# Reshaping a minibinder's interface with Coq4

The binder covered a largely helical surface of Coq4, a coenzyme Q biosynthesis protein from Nannocystis. That surface included the target's N-terminal helix, a hydrophobic patch rich in leucine and methionine, and a region mixing aromatic and acidic side chains. All structures were modelled, and computation rather than experiment decided whether a substitution strengthened, weakened or preserved binding.

Target sequence: MKWSEMRELSRMQREGRPLGDIAALKFAYLAGPKHTGNDRLHTLPAPCLEVDLAALRALPEGTVGRAFAHQLDRNNLEPLVISDEMKRRLADNPLALRYTTTHDLVHVLTGFPTTPAGEIGVFAFMIGQGFGSSSAMLWLSTVIYSLLMPLHIPGVWHNVRVGLRMAKEAEPMLEARLEDLLPVPLTEARRRLGVRPETVAAIAPGHESWLANRLLAKPPAKAMA

Starting sequence of the 80-residue minibinder: RRRSSSSGSSSEEEEDLEDIKKFLPFMIYNYIEFLIDYYRSGGGDDSAGEFLIEFLAHIHPTVSSVFNPRVVVFNPRRRR

Modelled complex:
């Protein structure tokens, strides 16, 4: 990422721009405009996943959409939203729009938790399906992350392997009409996507250690851990 | 045309190198910024444990921002 790009993202954060706009633009700068994943998304009616949290909460227990709402509510989060301005700016980069708006839902569908080991597992899954920036970035991130958080080393490397395995087993997740799966039972959605129960069961939960939560400084973090 | 020392016909090798070039300076930039801010704010008097906590508080979100869309910027170090 160029210095000017880093300054732009920092400025957007200071100005209070939508988190989805910042995240999508960051992805676009890291992945580049010619990423081959962009060509794979042309079959979708629209790249952005747009959901109403209240509508998700109203879905039946056990559905993808209900599990998605539960994850967002448990973490005190709203769905990532991208402004119309940023959608126009990134019209030629649909992967940035899709990856950003579906990230939280991918956690639900794959079963990777929001712990540090779970987040890097999702990243390994996305890289393995060709929707991430590169294998080099996965490897470098995994090594650096392991050095920074040594208590997480076993779970991090294990979940990288699980994520890469799941990537080979599953259908290309960002190409699928994930929107149509929201009312579907989670077990059935995983079956259709090729997310195998035994691979989900192999996921290491990782530690939601007080140290990791303290370091991730979430607003509004009233109590860490 | 950008051609590295590689004679390969694929542009994927050059894209991987460009991604590494973006990632590594991003990490180095944030580390240098942390050190400058840490010592300018009087952190040199901190214990090794306090430095480690402050370093992890600075660098952990920076690394997480590579793969977590919800982590977009490393927070500035708070003055004590």
């Amino acid at each position: 990422m160029k210095w000017s790009e880093m300054r732009e993202l920092s400025r957007m954060q200071r100005e209070g721009r939508p988190l989805g706009d910042i995240a999508a633009l960051k992805f676009a700068y890291l992945a580049g405009p010619k990423h081959t994943g962009n060509d794979r998304l042309h079959t979708l009616p629209a790249p952005c996943l747009e959901v109403d949290l209240a509508a998700l909460r109203a879905l039946p227990e056990g559905t993808v959409g209900r599990a998605f709402a539960h994850q967002l509510d448990r973490n005190n989060l709203e769905p990532l939203v991208i402004s119309d301005e940023m959608k126009r700016r990134l019209a030629d980069n649909p992967l940035a729009l899709r990856y950003t708006t579906t990230h939280d839902l991918v956690h639900v569908l794959t079963g990777f938790p929001t712990t540090p080991a779970g987040e890097i597992g999702v990243f390994a899954f996305m890289i393995g399906q060709g929707f991430g920036s590169s294998s080099a970035m996965l490897w470098l991130s995994t090594v650096i992350y392991s050095l920074l958080m040594p208590l997480h080393i076993p779970g991090v490397w294990h979940n990288v392997r699980v994520g890469l395995r799941m990537a080979k087993e599953a259908e290309p997740m960002l190409e699928a009409r994930l929107e149509d799966l929201l009312p579907v039972p989670l077990t059935e959605a995983r079956r259709r996507l090729g997310v195998r129960p035994e691979t989900v069961a192999a996921i290491a939960p990782g530690h939601e250690s007080w140290l990791a939560n303290r370091l991730l400084a979430k607003p509004p973090a009233k109590a860490m851990a | 045309r950008r051609r590295s020392s590689s004679s390969g016909s694929s542009s994927e090798e050059e894209e991987d190198l460009e991604d590494i070039k973006k990632f590594l300076p991003f990490m180095i930039y944030n580390y240098i910024e942390f050190l400058i801010d840490y010592y300018r704010s009087g952190g040199g008097d901190d214990s090794a444990g306090e430095f480690l906590i402050e370093f992890l508080a600075h660098i952990h979100p920076t690394v997480s921002s590579v793969f977590n869309p919800r982590v977009v910027v490393f927070n500035p170090r708070r003055r004590r």

In the starting model, binder helix 1 lay against target W3, M6 and M137, and helix 2 against target I144, Y145 and L148. The following loop ran past target K26, H103, D104 and E119. Each design made one substitution in the parent sequence, meaning the best sequence found up to that point.

## Helix 1 beside the target's N-terminus

The I28A variant was predicted to bind about as strongly as the parent sequence. The helix 1 isoleucine had no steady target contact. Alanine rested against target W3, as did binder I32, while contacts with target M1 and L215 disappeared elsewhere. Gains and losses may have cancelled, and the substitution was not kept.

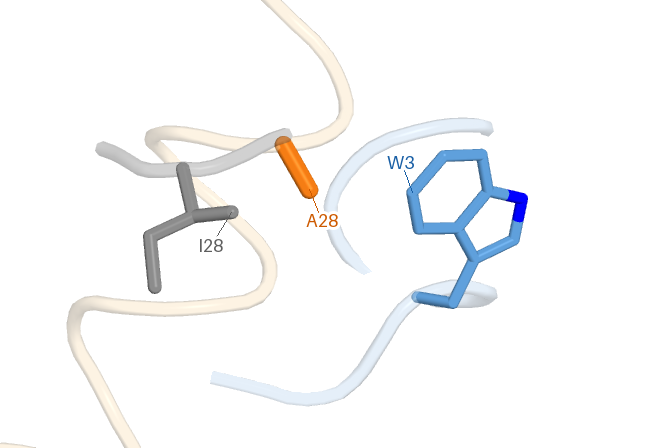
I28A beside target W3, with the old side chain in gray, the new one in orange and the target in blue. Each close-up shows one of several predicted models, with close polar atoms joined by dashes; the discussion ignores those that don't recur across predictions.

## The loop after helix 2

N68W on the binder brought predicted binding down from that of the parent sequence. Asparagine had hydrogen-bonded to target E119 and, through its backbone, to target K26. With tryptophan, the binder could not be placed reliably. A bulky ring probably suited this polar site poorly, and N68 stayed.

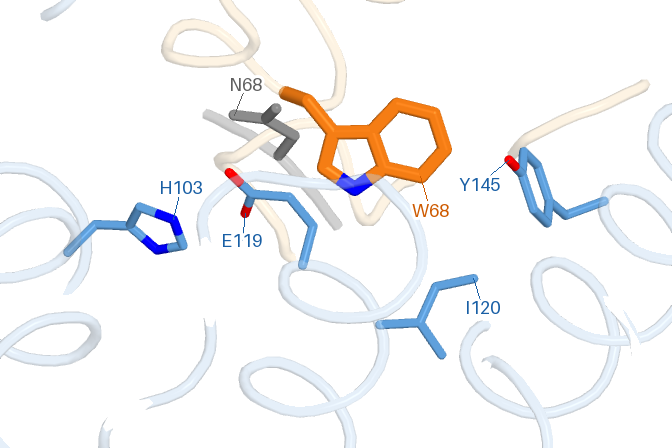
N68W with target H103, E119, I120 and Y145.

When R70S was compared with the parent sequence, the predicted advantage went to the parent. Arginine had lain against target L77 and L80, hydrogen-bonded to the backbone of E78 and formed a salt bridge with D104. The variant gave no dependable model of the complex, but a short, uncharged serine would be unlikely to replace those interactions. R70 was retained.

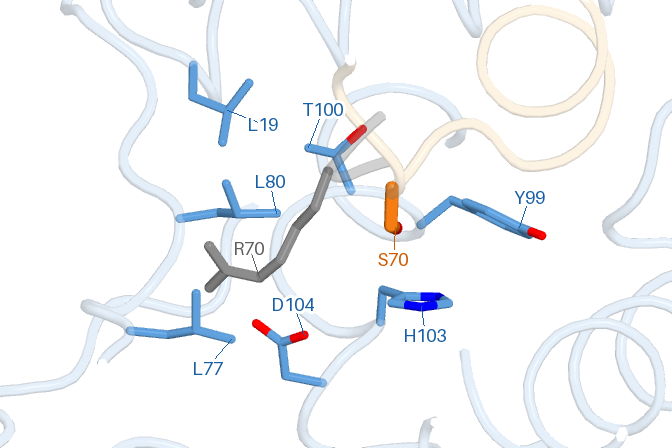
R70S, laid onto the parent's pose, with target residues including L77, L80 and D104.

## Helix 2 on the hydrophobic patch

Taken on its own, H60F appeared to favor binding in the predictions. Histidine had hydrogen-bonded to target Y145 and touched M149 and L216. Phenylalanine gave up the hydrogen bond but still met all three, adding target L148, A212 and L215. The binder also shifted, and its S64 took up a hydrogen bond to target Y145. A nonpolar ring plausibly matched these greasy surroundings better, and H60F entered the parent sequence.

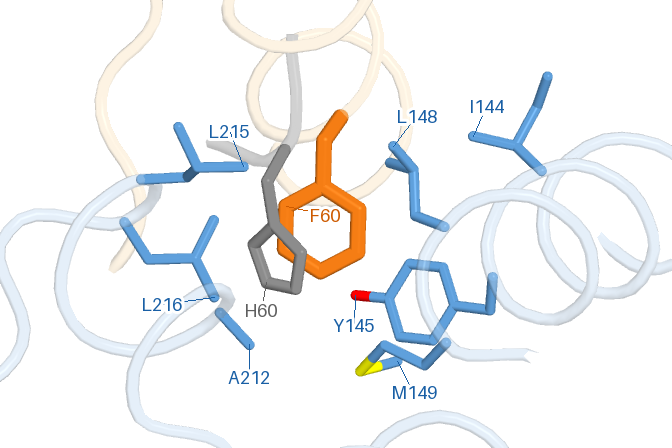
H60F among target residues including Y145, L148, M149, L215 and L216.

## The loop and the middle of helix 1

With N68D, the modelled complex seemed more loosely bound. In this parent, the asparagine only grazed target H103 and E119, yet aspartate left the binder's placement uncertain. A negative charge near the target's glutamate was a possible cause, and the substitution was dropped.

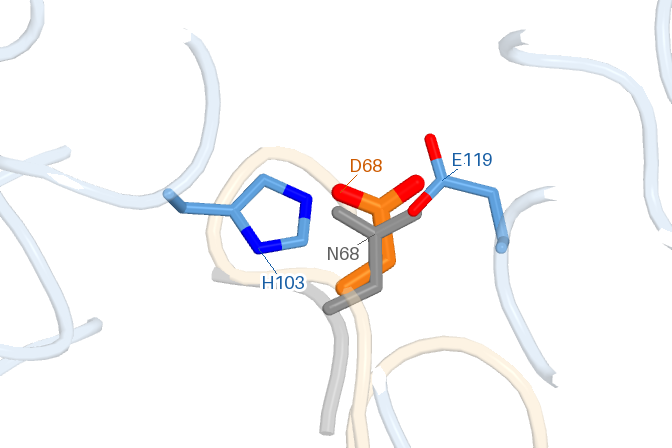
N68D with target H103 and E119.

The P25V substitution seemed to help predicted binding greatly. Proline had only brushed target M1, whereas valine settled against both M1 and W3. The binder shifted, and its K22 reached target M1 and L30, hydrogen-bonding to the latter's backbone, though some contacts were lost elsewhere. Proline lacks the amide hydrogen that helps hold a helix together, so valine may have steadied helix 1 as well as improving the fit. P25V was carried forward with H60F.

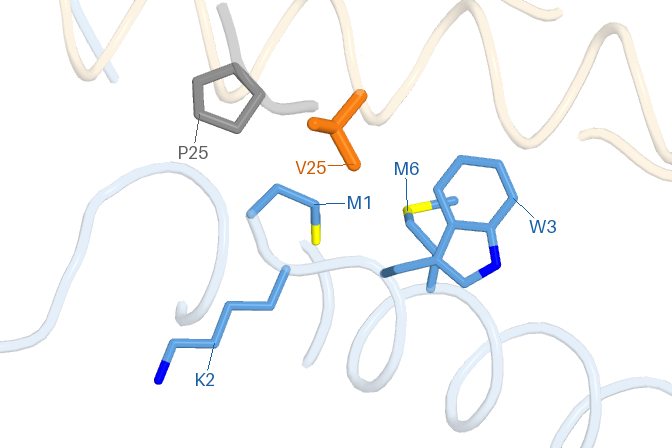
P25V beside target M1, K2, W3 and M6.

N68D was then assessed in the new parent sequence, and the variant was predicted to bind less strongly. Asparagine had hydrogen-bonded to target H103 and E119. Aspartate lost those bonds and put its negative charge close to E119. A new salt bridge with target K218 apparently did not compensate, so the parent stood.

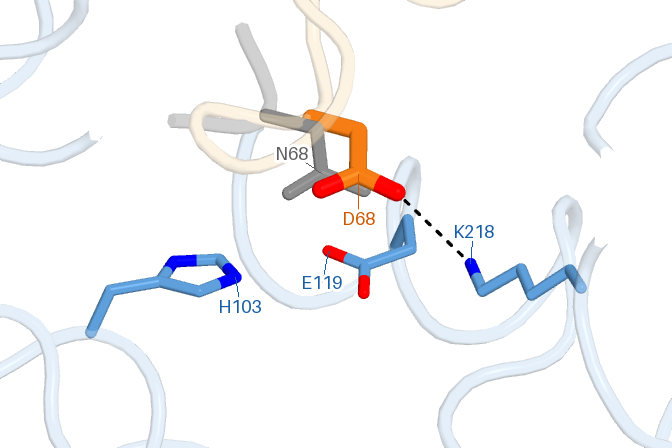
N68D with target H103, E119 and K218.

V72Y, farther along the binder's loop, moved predicted binding up. Tyrosine touched the same target residues as valine, Q13 and L19, so its own contacts did not explain the gain. Nearby, backbone hydrogen bonds appeared from binder N68 to target K26 and from binder V73 to target Q13, while binder F74 left target S10. The larger side chain may have seated the loop better. V72Y joined the parent sequence.

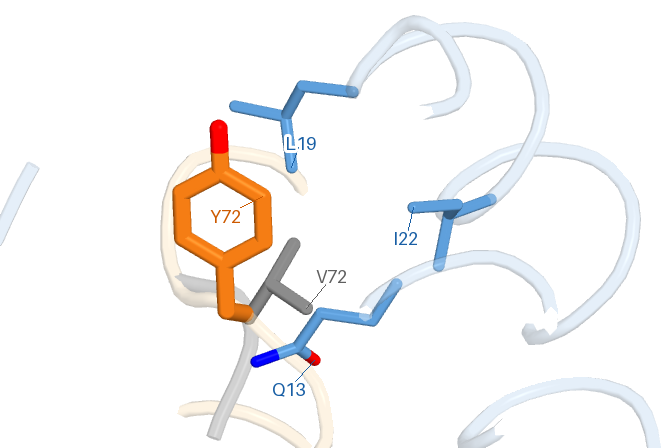
V72Y beside target Q13, L19 and I22.

## Along helix 2 and into the loop

I53R against the parent sequence was a predicted tie. Isoleucine had leaned on target L215, while arginine made only glancing contact with target W210. Elsewhere, binder F60 picked up target A212. The isoleucine's contact therefore seemed dispensable, but with nothing gained, I53 remained.

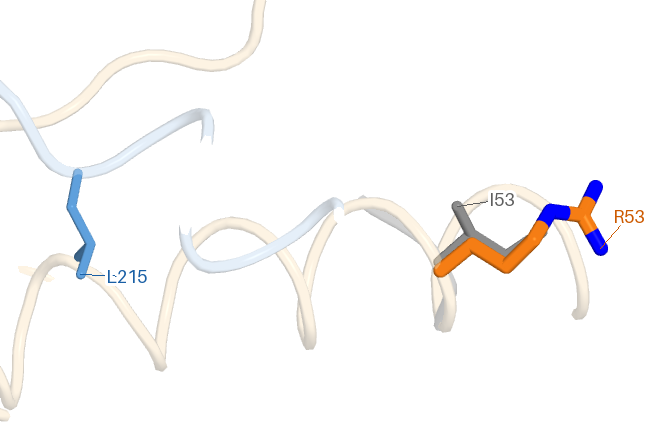
I53R beside target L215.

By itself, S65Y appeared to disfavor binding strongly in the predictions. Serine had hydrogen-bonded to target K26 through both its backbone and its side chain. Tyrosine lost those bonds and lay against target L216 instead, and binder V63 lost touch with target Y145. Although both residues carry a hydroxyl, probably only serine held it at a suitable distance for the lysine. S65 was kept.

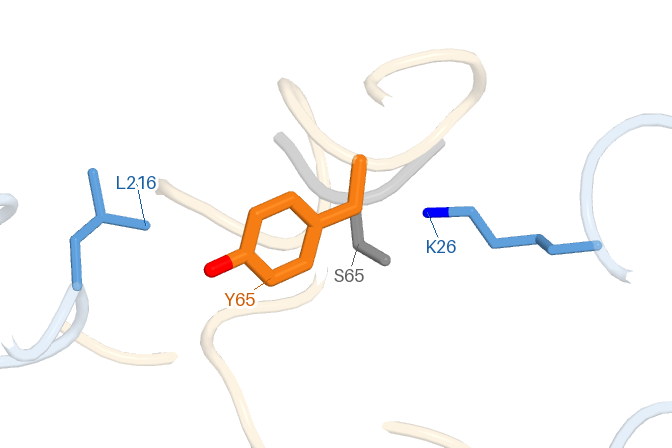
S65Y with target K26 and L216.

With N68D, now in the parent carrying Y72, the modelled complex seemed far more loosely bound. Asparagine's hydrogen bond to target E119 and its backbone bond to target K26 both vanished, and aspartate again sat near E119. Binder S64 also lost its bond to target Y145. Repulsion between like charges was the likely cause, and the design was set aside.

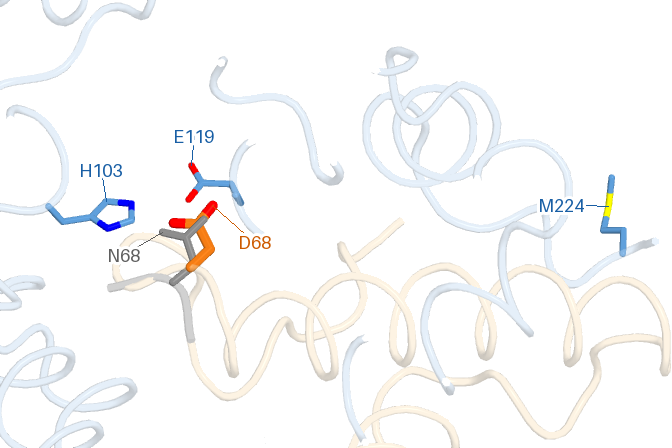
N68D with target H103, E119 and M224.

## Helix 1, the loop and the binder's N-terminal tail

The I28M substitution seemed to do nothing for predicted binding. By this stage the isoleucine touched target W3, and methionine did the same. Together with the alanine result, this suggested a position tolerant of differently sized nonpolar side chains. The parent sequence was unchanged.

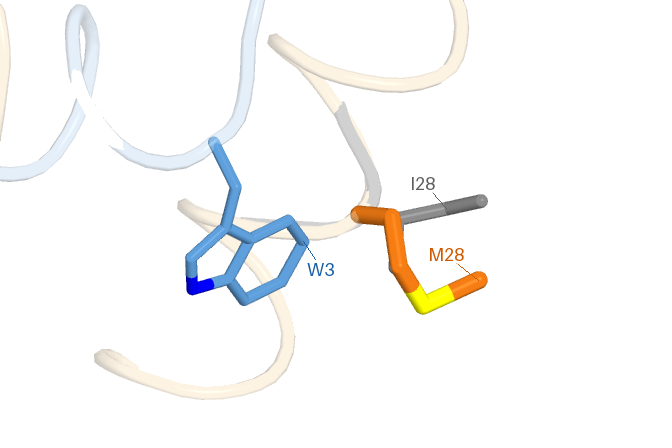
I28M beside target W3.

The R70Y variant was predicted to bind far less strongly than the parent sequence. Arginine had still engaged target L77, E78, L80 and D104, whereas tyrosine yielded no trustworthy arrangement of the complex. Since neither a small side chain nor a large aromatic one could stand in, the site probably needed arginine's combination of reach and positive charge. R70 stayed.

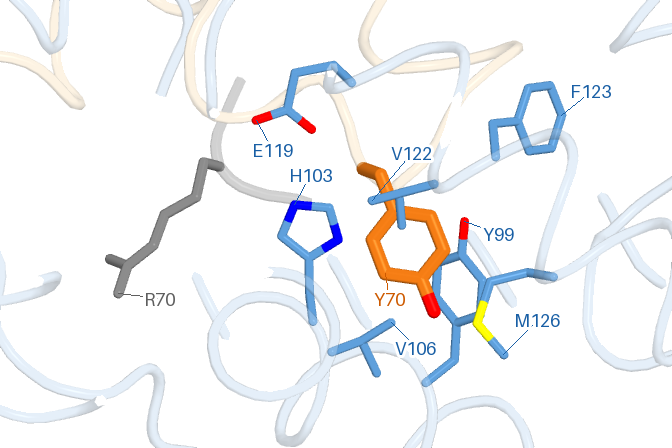
R70Y, laid onto the parent's pose, with target residues including Y99, H103, E119 and F123.

Taken alone, Y29F in binder helix 1 appeared neutral for computed binding. Both rings lay against target W3, M6, R7 and S10. The ring thus seemed to supply the contact, with little help from tyrosine's hydroxyl. The substitution was not adopted.

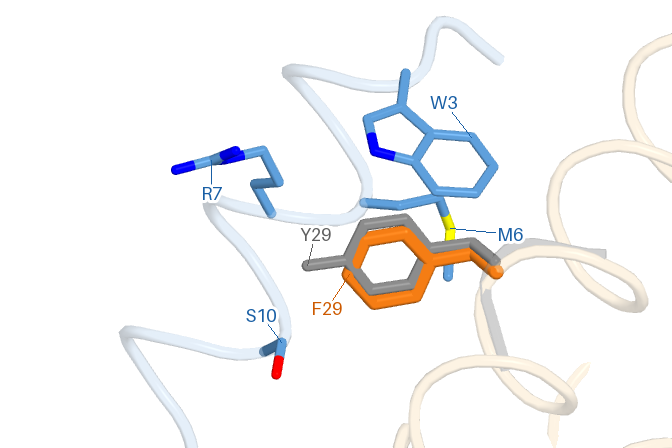
Binder Y29F against target W3, M6, R7 and S10.

R2K on the binder left predicted binding flat. Neither arginine nor lysine made lasting contact with the target from this N-terminal tail, and the positive charge was preserved. A hydrogen bond appeared between binder E33 and target S10 without evident benefit, and the parent sequence stood.

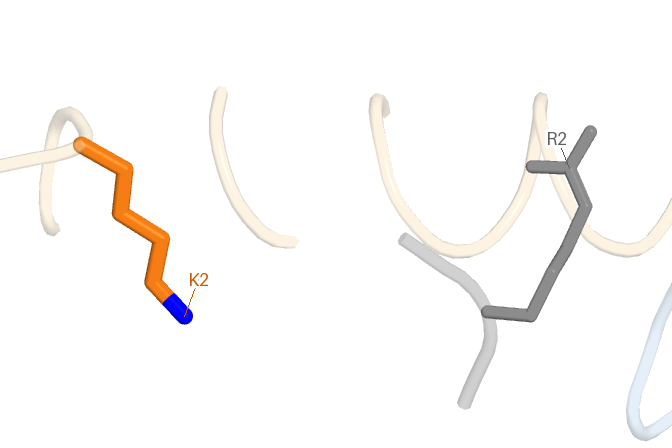
R2K, with the old binder laid onto the new pose and no target residue near enough to draw.

Between P69N and the parent sequence, the predicted advantage lay heavily with the parent. The loop proline had nestled against target L80, T100 and H103, and with asparagine no convincing bound position emerged. Proline offers a nonpolar ring and restricts the backbone, so both packing and loop shape may have suffered. P69 was retained.

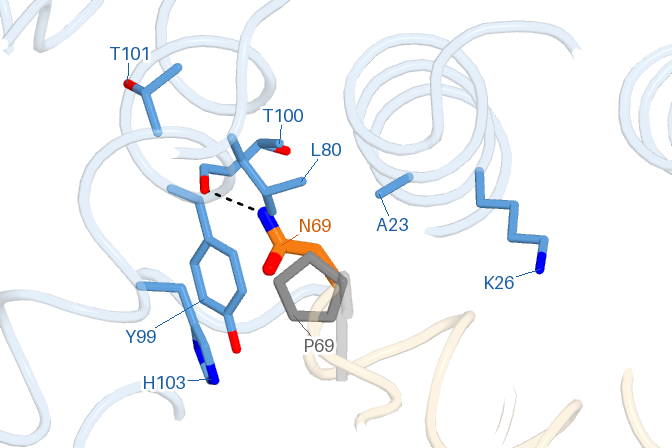
P69N with target residues including L80, Y99, T100 and H103.

## The target's surface from S134 to Y145

With D19W in binder helix 1, the modelled complex seemed more loosely bound. Aspartate had touched target S134, while tryptophan spread across target L30, S133 and M137. Despite some gains elsewhere, binder K22 left target M137, and binder F26 and N68 lost interactions with target K26. The large ring may have won its contacts at the expense of more useful ones, and it was not kept.

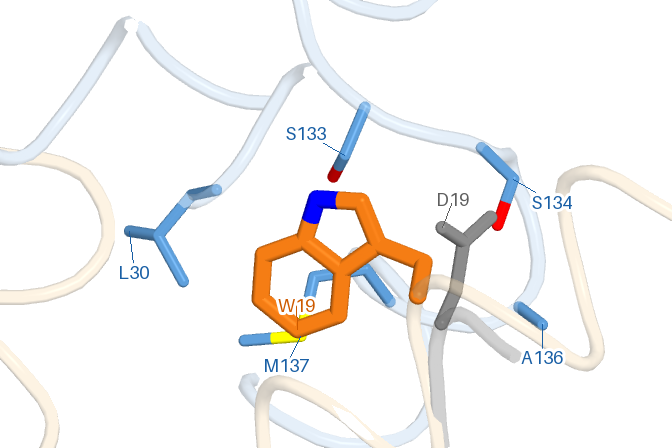
D19W with target L30, S133, S134, A136 and M137.

The F67Y substitution, at the end of helix 2, seemed to hurt predicted binding. Phenylalanine had sat among target E119, F123, S141 and Y145, with a backbone hydrogen bond to target Y99. Tyrosine gained target I120 but lost Y145 and the bond to Y99, and binder S64 no longer bonded to target Y145. The pocket perhaps had no room for a hydroxyl unless the ring moved. F67 remained.

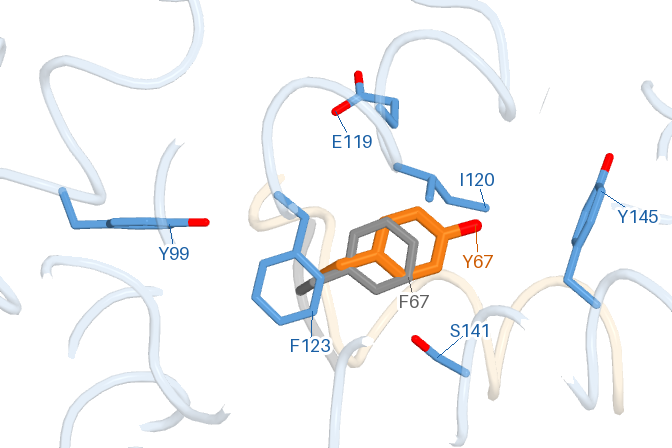
F67Y among target Y99, E119, I120, F123, S141 and Y145.

## The whole interface

The best design combined H60F, P25V and V72Y. It was predicted to bind far better than the starting sequence, and its interface was modelled with confidence.

Final sequence: RRRSSSSGSSSEEEEDLEDIKKFLVFMIYNYIEFLIDYYRSGGGDDSAGEFLIEFLAHIFPTVSSVFNPRVYVFNPRRRR

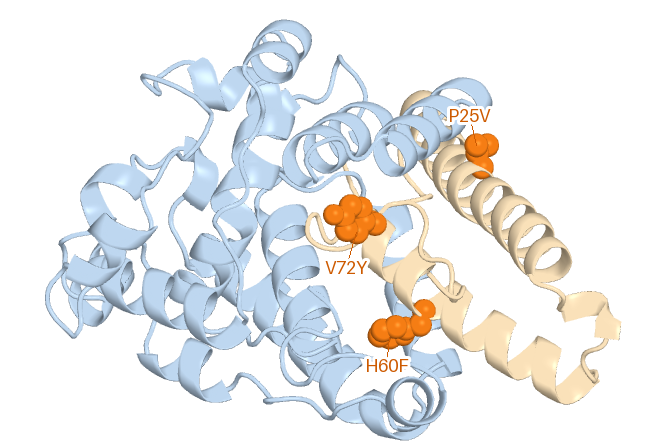
The final complex, with the target in pale blue, the binder in pale orange and the side chains changed by P25V, H60F and V72Y as orange spheres.

On the binder's helices, the predictions favored nonpolar side chains facing nonpolar target surface: valine rather than proline at 25, against target M1 and W3, and phenylalanine at 60, against target Y145, L148 and M149. In the loop, they preferred tyrosine to valine at 72, beside target Q13 and L19. Binder positions 2, 28, 29 and 53 tolerated the substitutions tried.

The end of helix 2 and the start of the loop appeared to carry the interface. There the predictions favored a small hydrogen-bonding serine at 65 for target K26, a plain phenyl ring at 67, a neutral amide at 68 for target E119, a rigid proline at 69, and a long, positive arginine at 70 for target D104. They argued against negative charge beside target E119, an added hydroxyl at binder position 67, the loss of that proline or arginine, and bulky aromatic rings at binder positions 19, 65 and 68.